Engineer: The target is a DUF4304 domain-containing protein from Shewanella: MSLFYSIKIAETNQVMREELNLVVTDYLRQQGFKGSIPTFRRESNGLFQLLNFQFNKYGGSFAVNLSLLEPNDQFSKLPLSKQKILASRRLGSLSRHLKNKQNQDYWFKFVKGIFFPTYSYKKAAQEFITIYSSEAEQTFEYLLGEMST

The starting minibinder has 92 residues: MSEIEDLMMLLFLKKIYQKLKRGEPFTEEELAMMARVLNYLDENGEDFLLSELEEVFDLGLRGEYERALRGFERVSRKHRRRSEEYRRRQLQ

A model of the two together, with the target as the first chain:
Amino acid sequence: MSLFYSIKIAETNQVMREELNLVVTDYLRQQGFKGSIPTFRRESNGLFQLLNFQFNKYGGSFAVNLSLLEPNDQFSKLPLSKQKILASRRLGSLSRHLKNKQNQDYWFKFVKGIFFPTYSYKKAAQEFITIYSSEAEQTFEYLLGEMST
Amino acid sequence: MSEIEDLMMLLFLKKIYQKLKRGEPFTEEELAMMARVLNYLDENGEDFLLSELEEVFDLGLRGEYERALRGFERVSRKHRRRSEEYRRRQLQ
């Protein structure tokens, strides 16, 4: 898999990361987040709210993880895999959850099609802003509610 | 997947099979198509087929053509059965 990743996946993922940085970073900072692609953090209600862009292993799409963590002074010193996540949910899953969907992952696609692909980096970044603005705060509130039960 | 995409998938896999038989390296375009195939399988939850096909492609990338061919023939038998069953349902 590493050879496959190094040849093709890195190119399209890099273009998408650059587009996200161009379109999304200032927007998230205006929402109170600190950080840069692929990971942002915001303090709220005595907790850290984490937003992480997760690129598909095979390229062509990304998912966004929203998480709650206890505040800690080691956050900037530890990789994300070492952080104690209290609760987590994919952005975009809240409305799909209400519809009983089999696939719980919402993928933002920037390459569509197998044999006749189309490339939509700018539209994928804009779709993130649209879904974020409609669901992100609600998703963080849902996660907080799960913790208090 | 449409009937046209099913046909394109069959033709692509036959092309890859022939290249493995001849010991030919994959082109950049073929690698891009392989990644999109694997992405499609991953997104649709075809985890078993995904893992088997990924192994075949990786073996071919490493030049282990005989192993890749054996793996490909196993995957092709499973895929052919699924494709035939799917087509019968769609055409009936």

How does it sit?

Analyst: Binder helix 1 rests against target F115 and F116. Helix 2 runs from target F4, in a helix, to loop residues including Y58, W107 and I114, while helix 3 meets target F4, K57 and Y58. Every structure and binding outcome here is computed, with none measured.

Engineer: The first round changes the binder from F to W at position 12 and A to Y at position 35. F12 lies against target F115, and A35 grazes target F4 and Y58. What happens?

Analyst: The variant comes out far behind in the prediction, with no reliable placement on the target. Both side chains grow, so crowding is plausible at either site.

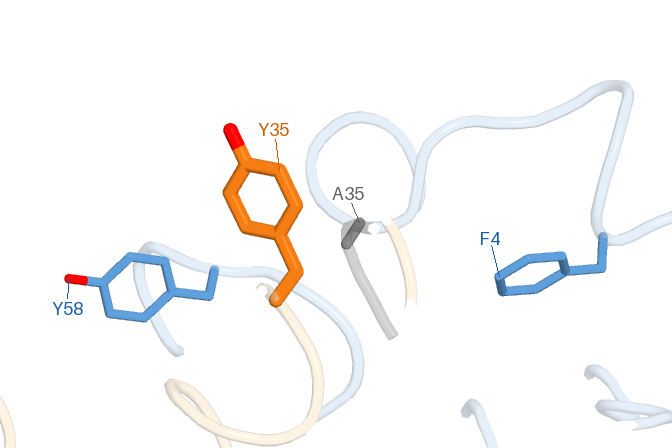
A to Y at position 35 near target F4 and Y58, with the old side chain gray, the new one orange and target residues blue. These views use one predicted model apiece and draw its polar contacts as dashes; the description keeps to bonds found in a majority of the models.

Engineer: What about L to M at position 38, which leans on target Y58?

Analyst: That is predicted to be harmless but no improvement, so the baseline stays. Methionine also meets target Y58, suggesting that either hydrophobic chain suits the ring.

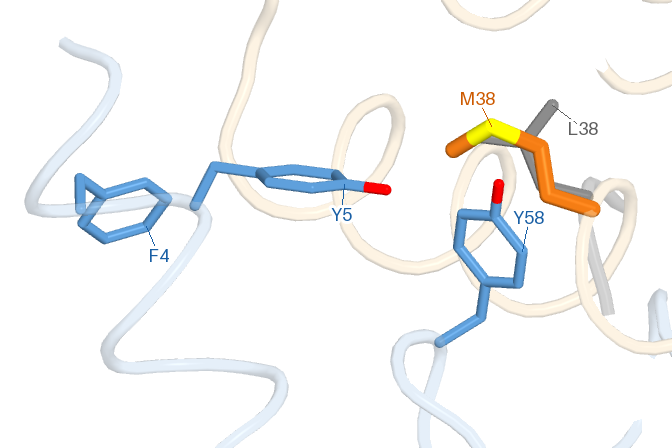
L to M at position 38, with target F4, Y5 and Y58.

Engineer: Next come M to R at position 9, M to Q at position 34 and E to M at position 54. The methionines touch target F115 and F4 respectively, while E54 forms a salt bridge with target K57 and a hydrogen bond with target Y58.

Analyst: This is a much poorer predicted binder, lacking a dependable pose. Putting polar groups beside aromatic rings and removing a charge pair could each contribute.

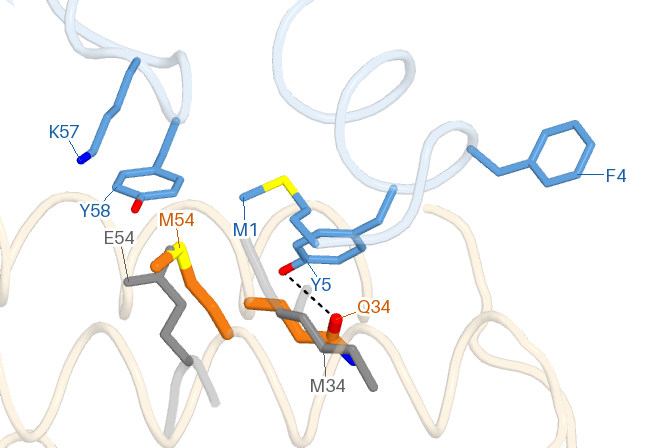
E to M at position 54 and M to Q at position 34, with target F4, K57 and Y58.

Engineer: And F to M at position 12, A to W at position 35 and E to W at position 54? F12 meets target F115, A35 skims target F4 and Y58, and E54 engages target K57 and Y58.

Analyst: Together they are expected to reduce affinity sharply, and no convincing complex emerges. Tryptophan may be too large at position 35, and at 54 it cannot supply the salt bridge.

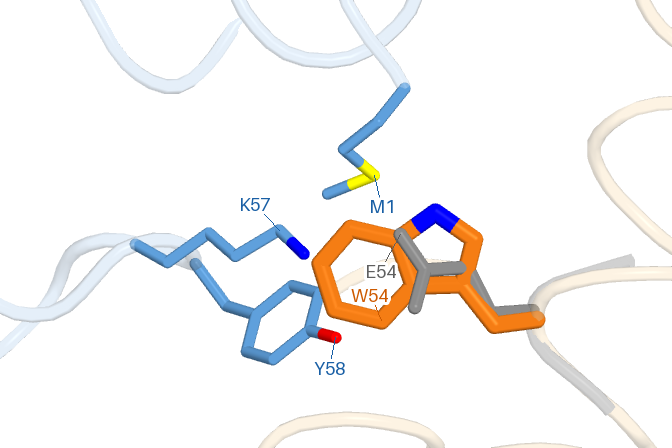
E to W at position 54, overlaid on the baseline pose, with target M1, K57 and Y58.

Engineer: Take N to I at position 39, D to R at position 58 and L to F at position 61. N39 hydrogen-bonds to the target G59 backbone, binder D58 has no consistent partner, and L61 touches target F4.

Analyst: The variant is predicted to bind more weakly, and its placement is uncertain. Isoleucine's side chain cannot hydrogen-bond, which is one possible cause.

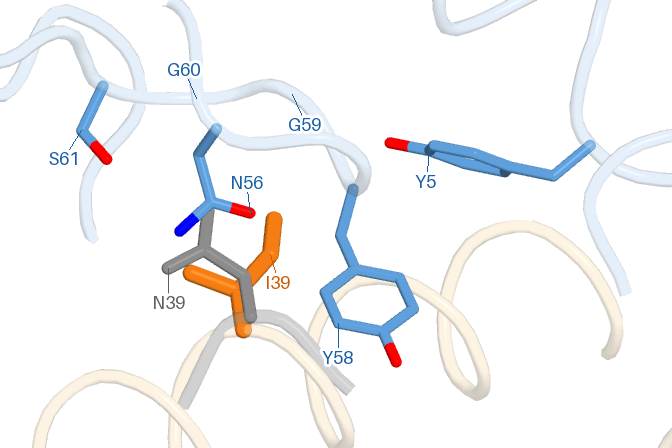
N to I at position 39, with target N56, Y58, G59, G60 and S61.

Engineer: How about A to E at position 32, which brushes target K8, with L to A at position 61, which touches target F4?

Analyst: The pair comes out ahead in the prediction and becomes the baseline. E32 settles against target K8, while A61 has no stable contact. Binder L31 leaves target F4 and joins binder M34 on target L3, and binder E54 reaches target F4. An acid near lysine may help, as may reduced bulk at position 61, but their effects are not separated.

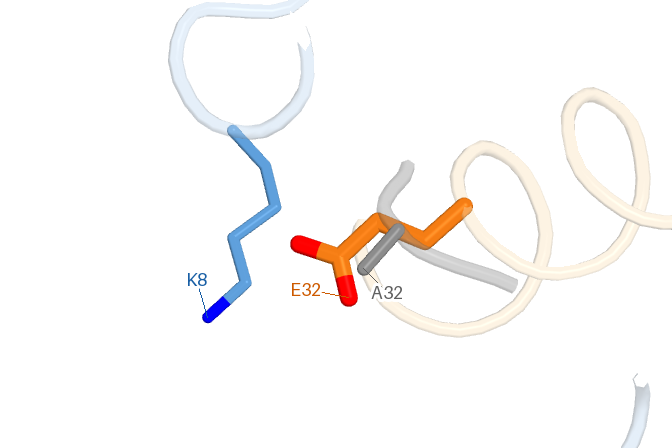
A to E at position 32 beside target K8.

Engineer: Now M to F at position 33, R to F at position 36 and D to Y at position 58. M33 meets target F115, R36 lies along target I114 and P117 and bonds to the I114 backbone, and binder D58 now touches target F4.

Analyst: The set is predicted to be very harmful, leaving no trustworthy pose. Rigid rings may fit poorly where flexible or smaller chains sit, even against a hydrophobic surface.

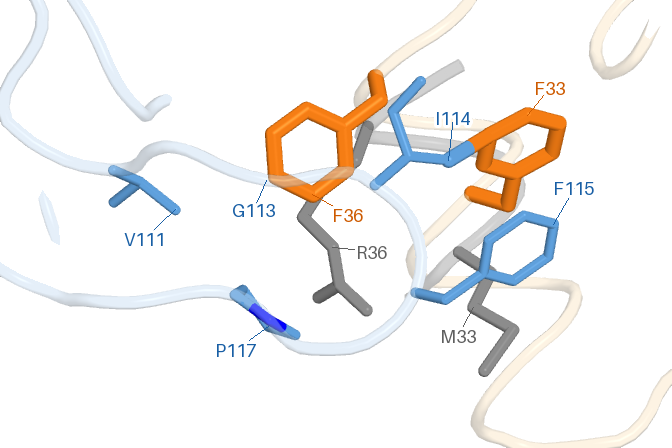
R to F at position 36 and M to F at position 33, with target I114, F115 and P117.

Engineer: What of E to H at position 5, E to Q at position 32 and A to I at position 35? In this baseline, those residues respectively graze target F115, meet target K8 and rest on target I9.

Analyst: They make a poorer predicted binder. H5 contacts target F115, Q32 keeps target K8, and I35 meets target Y5, K8, I9 and Y58. However, the recently gained contacts with target L3 disappear, as does that of binder E54 with target F4. Isoleucine may wedge the surfaces apart, or the lost charge at position 32 may matter.

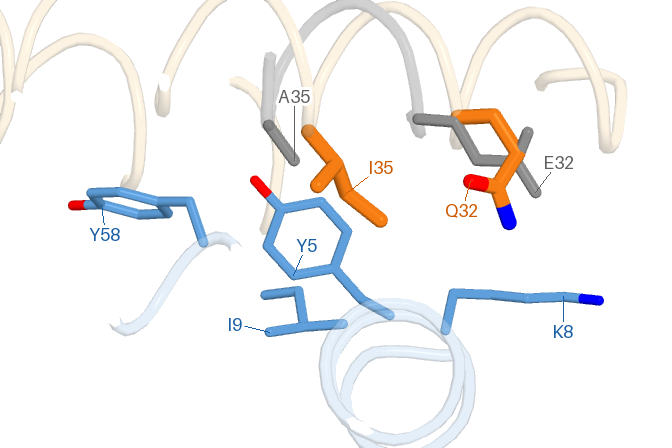
A to I at position 35 and E to Q at position 32, with target Y5, K8, I9 and Y58.

Engineer: The next round has M to I at position 33, L to R at position 38 and E to T at position 43. M33 touches target F115, and L38 target Y58. E43 hydrogen-bonds to target S61, rests on target W107 and pairs with the charge of target K109.

Analyst: This combination is expected to enhance affinity and is carried forward. I33 and R38 keep the same partners, and T43 lies against target W107 and K109 without the polar bonds. The binder shifts, letting its E5 bond to the target backbone at I114 and F115, while contacts with target L3 and the bond to target G59 are lost. The shorter, branched chains may fit better, though no substitution can take sole credit.

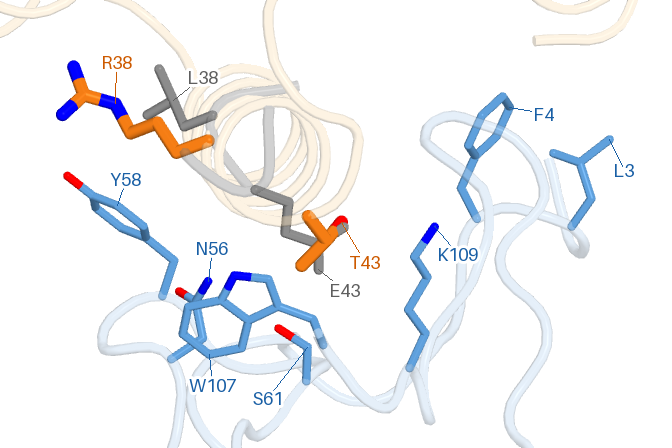
E to T at position 43 and L to R at position 38, with target Y58, S61, W107 and K109.

Engineer: What does I to K at position 33 do, where isoleucine meets target F115?

Analyst: It is predicted to bind far more weakly. K33 still reaches that ring, but binder E5 loses its hold on target F115, and binder E32 loses a hydrogen bond to the target I9 backbone. Burying a charge in this nonpolar spot is probably costly.

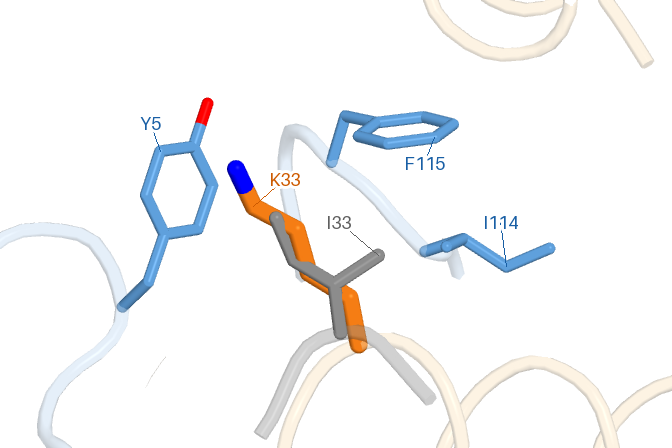
I to K at position 33, with target Y5, I114 and F115.

Engineer: Consider E to F at position 5, R to L at position 36 and N to S at position 39. E5 bonds to the target backbone from I114 to F116. R36 touches target I9, I114 and P117 and has its backbone bond, while N39 now bonds to target S61.

Analyst: Predicted binding is about level, so the baseline stands. F5 finds no lasting contact, L36 retains arginine's packing partners, and S39 bonds to the target G59 backbone. The binder gains contacts at target Y58 but loses some at target N56, W107 and K109, so the changes may offset each other.

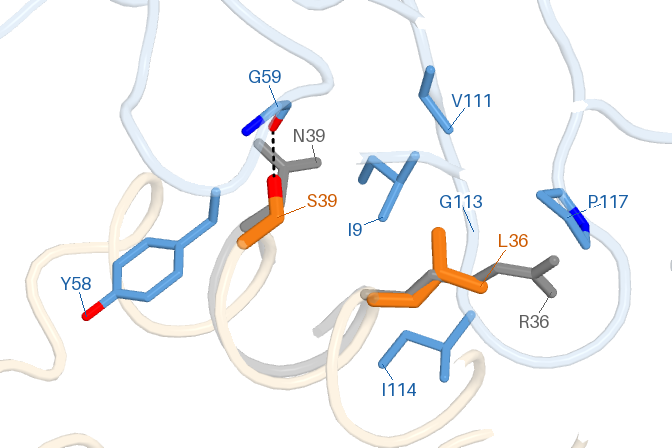
R to L at position 36 and N to S at position 39, with target I9, G59, I114 and P117.

Engineer: And M to G at position 8, which covers target F115 and F116, plus R to D at position 36, which lies along target I9, I114 and P117?

Analyst: These fall far behind in the prediction, without a credible pose. Glycine removes the side chain and can loosen a helix, while aspartate is short and charged, so both plausibly cost hydrophobic packing.

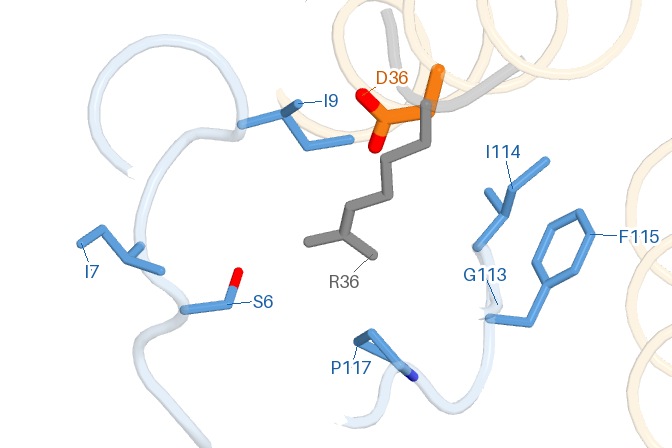
R to D at position 36, with target I9, I114, F115 and P117.

Engineer: Next are M to I at position 8, E to K at position 32 and T to F at position 43. M8 covers target F115 and F116, E32 meets target K8 and the I9 backbone, and T43 touches target W107 and K109.

Analyst: A large drop in affinity is expected, and the binding arrangement is unresolved. Lysine may repel target K8, and phenylalanine may crowd target W107.

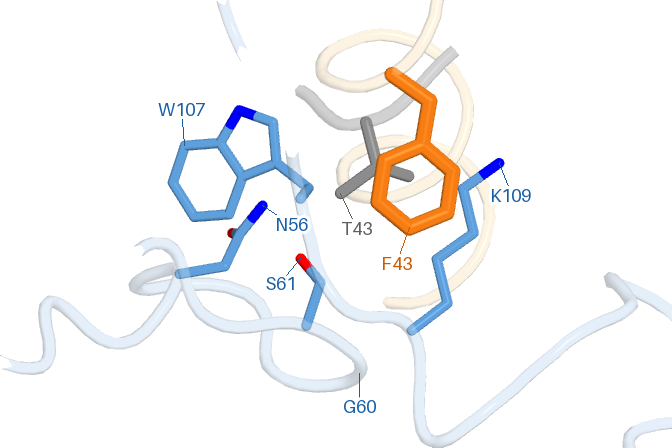
T to F at position 43, with target S61, W107 and K109.

Engineer: What about R to L at position 38, restoring the starting residue where arginine rests on target Y58?

Analyst: That is predicted to be helpful and gives the new baseline. L38 contacts both target F4 and Y58. As the binder repositions, its A35 meets target I9, its L50 meets target Y58 and its E54 pairs with target K57, though its E5 lets go of target I114 and F115. An uncharged hydrophobic chain seems to suit this aromatic patch, consistent with methionine's earlier result.

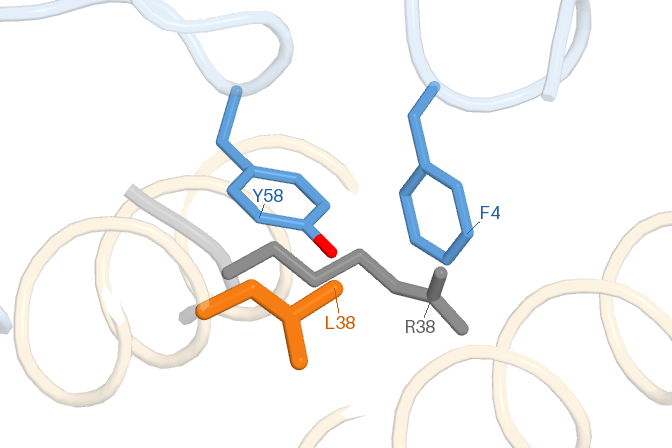
R to L at position 38, with target F4 and Y58.

Engineer: Then D to E at position 58, where aspartate only skims target L3 and F4?

Analyst: Expected affinity hardly moves, and the substitution is not kept. E58 reaches both residues and hydrogen-bonds to target S2 and the L3 backbone. The added contacts do not explain the flat result.

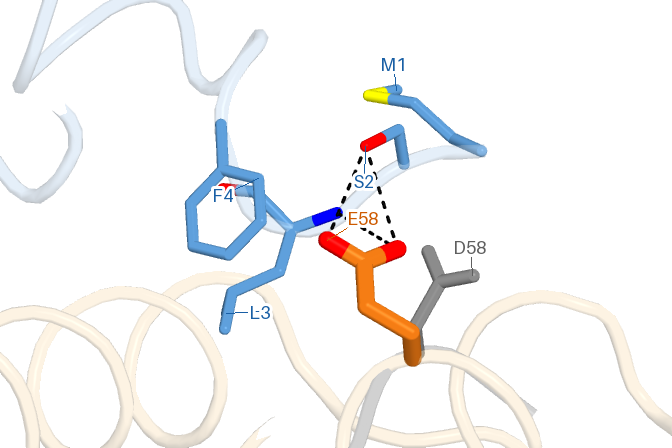
D to E at position 58, with target S2, L3 and F4.

Engineer: How do E to W at position 28 and V to G at position 37 fare? E28 brushes target S6 and I7, and V37 touches target I114.

Analyst: They are predicted to be harmless, with no gain, so the baseline holds. W28 remains in glancing contact, and G37 scarcely reaches target I114. Both positions may be peripheral.

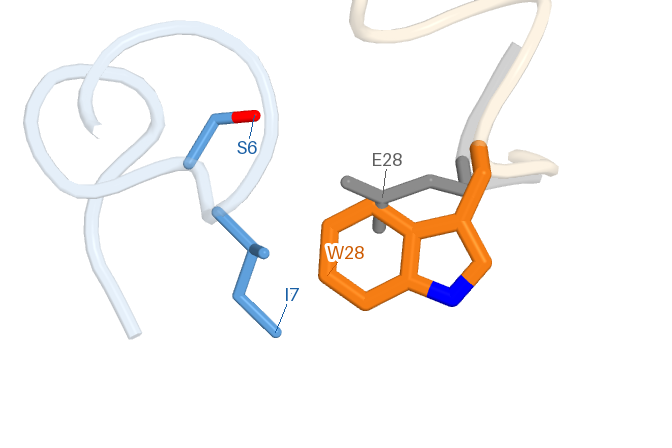
E to W at position 28, with target S6 and I7.

Engineer: Take A to G at position 35, R to T at position 36 and N to F at position 39. A35 rests on target I9, R36 engages target I114 and P117, and N39 bonds to target S61.

Analyst: The result is a far poorer predicted binder with no well-defined pose. Glycine and threonine may weaken helix 2, while phenylalanine puts bulk in place of a hydrogen bond.

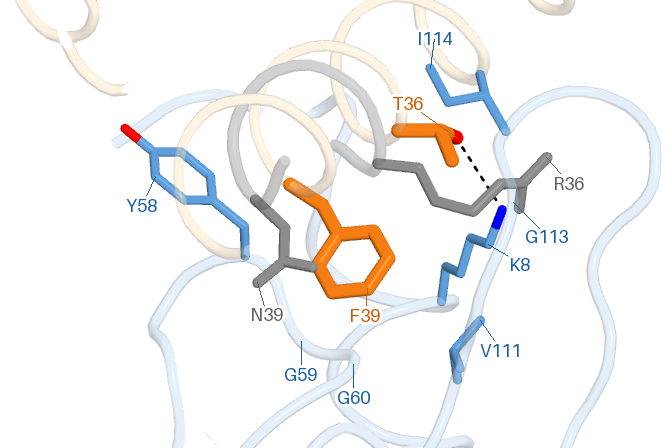
N to F at position 39 and R to T at position 36, with target Y58, G59, G60 and I114.

Engineer: And F to M at position 12, against target F115, with N to Y at position 39, bonded to target S61?

Analyst: This pair is expected to reduce affinity greatly. M12 still touches target F115, and Y39 meets target Y58 and G60 and bonds to the target V111 backbone. Those contacts give no clear explanation, though lost ring packing at position 12 or excess bulk at 39 could contribute.

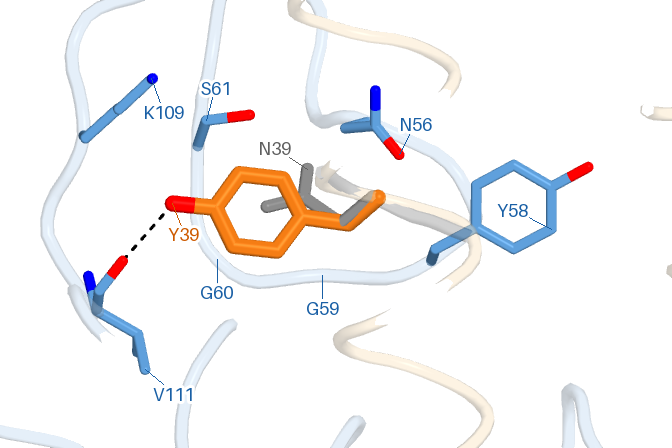
N to Y at position 39, with target Y58, G60, S61 and V111.

Engineer: Which design is best overall?

Analyst: The baseline from round 14, which is predicted to bind far more tightly than the start and has a confidently modelled interface. It carries A to E at position 32, M to I at position 33, E to T at position 43 and L to A at position 61: MSEIEDLMMLLFLKKIYQKLKRGEPFTEEELEIMARVLNYLDTNGEDFLLSELEEVFDLGARGEYERALRGFERVSRKHRRRSEEYRRRQLQ

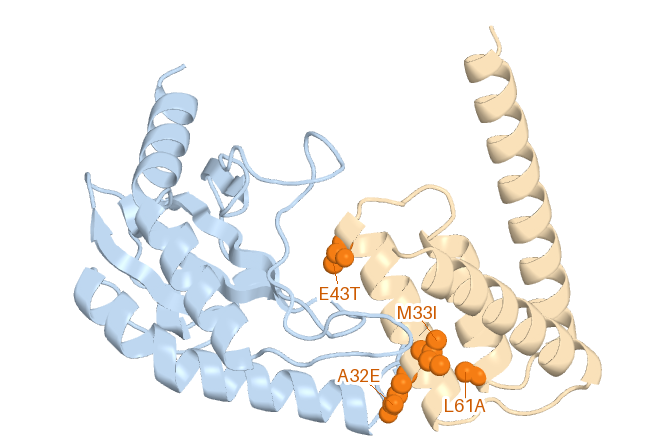
The final complex, with the target pale blue, the binder pale orange and side chains that differ from the start as orange spheres.

Engineer: What does this target want from a binder?

Analyst: The predictions favor hydrophobic cover for two patches. Binder M8, M9, F12, I33, R36 and Y40 surround the target loop from I114 to P117, while binder L38, L50 and E54 cover the patch at target F4 and Y58, with E54 also pairing with target K57. The clearest evidence, from single substitutions, favors isoleucine over lysine at position 33 and leucine over arginine at 38, where methionine is also tolerated.

Combined substitutions suggest, less firmly, an acid at binder position 32, alanine at 35, arginine or leucine at 36, a small polar residue at 39 and compact residues at 43 and 61. The predictions argue against positive charge on the hydrophobic patches and against bulky side chains at 35 and 39, even when these add contacts.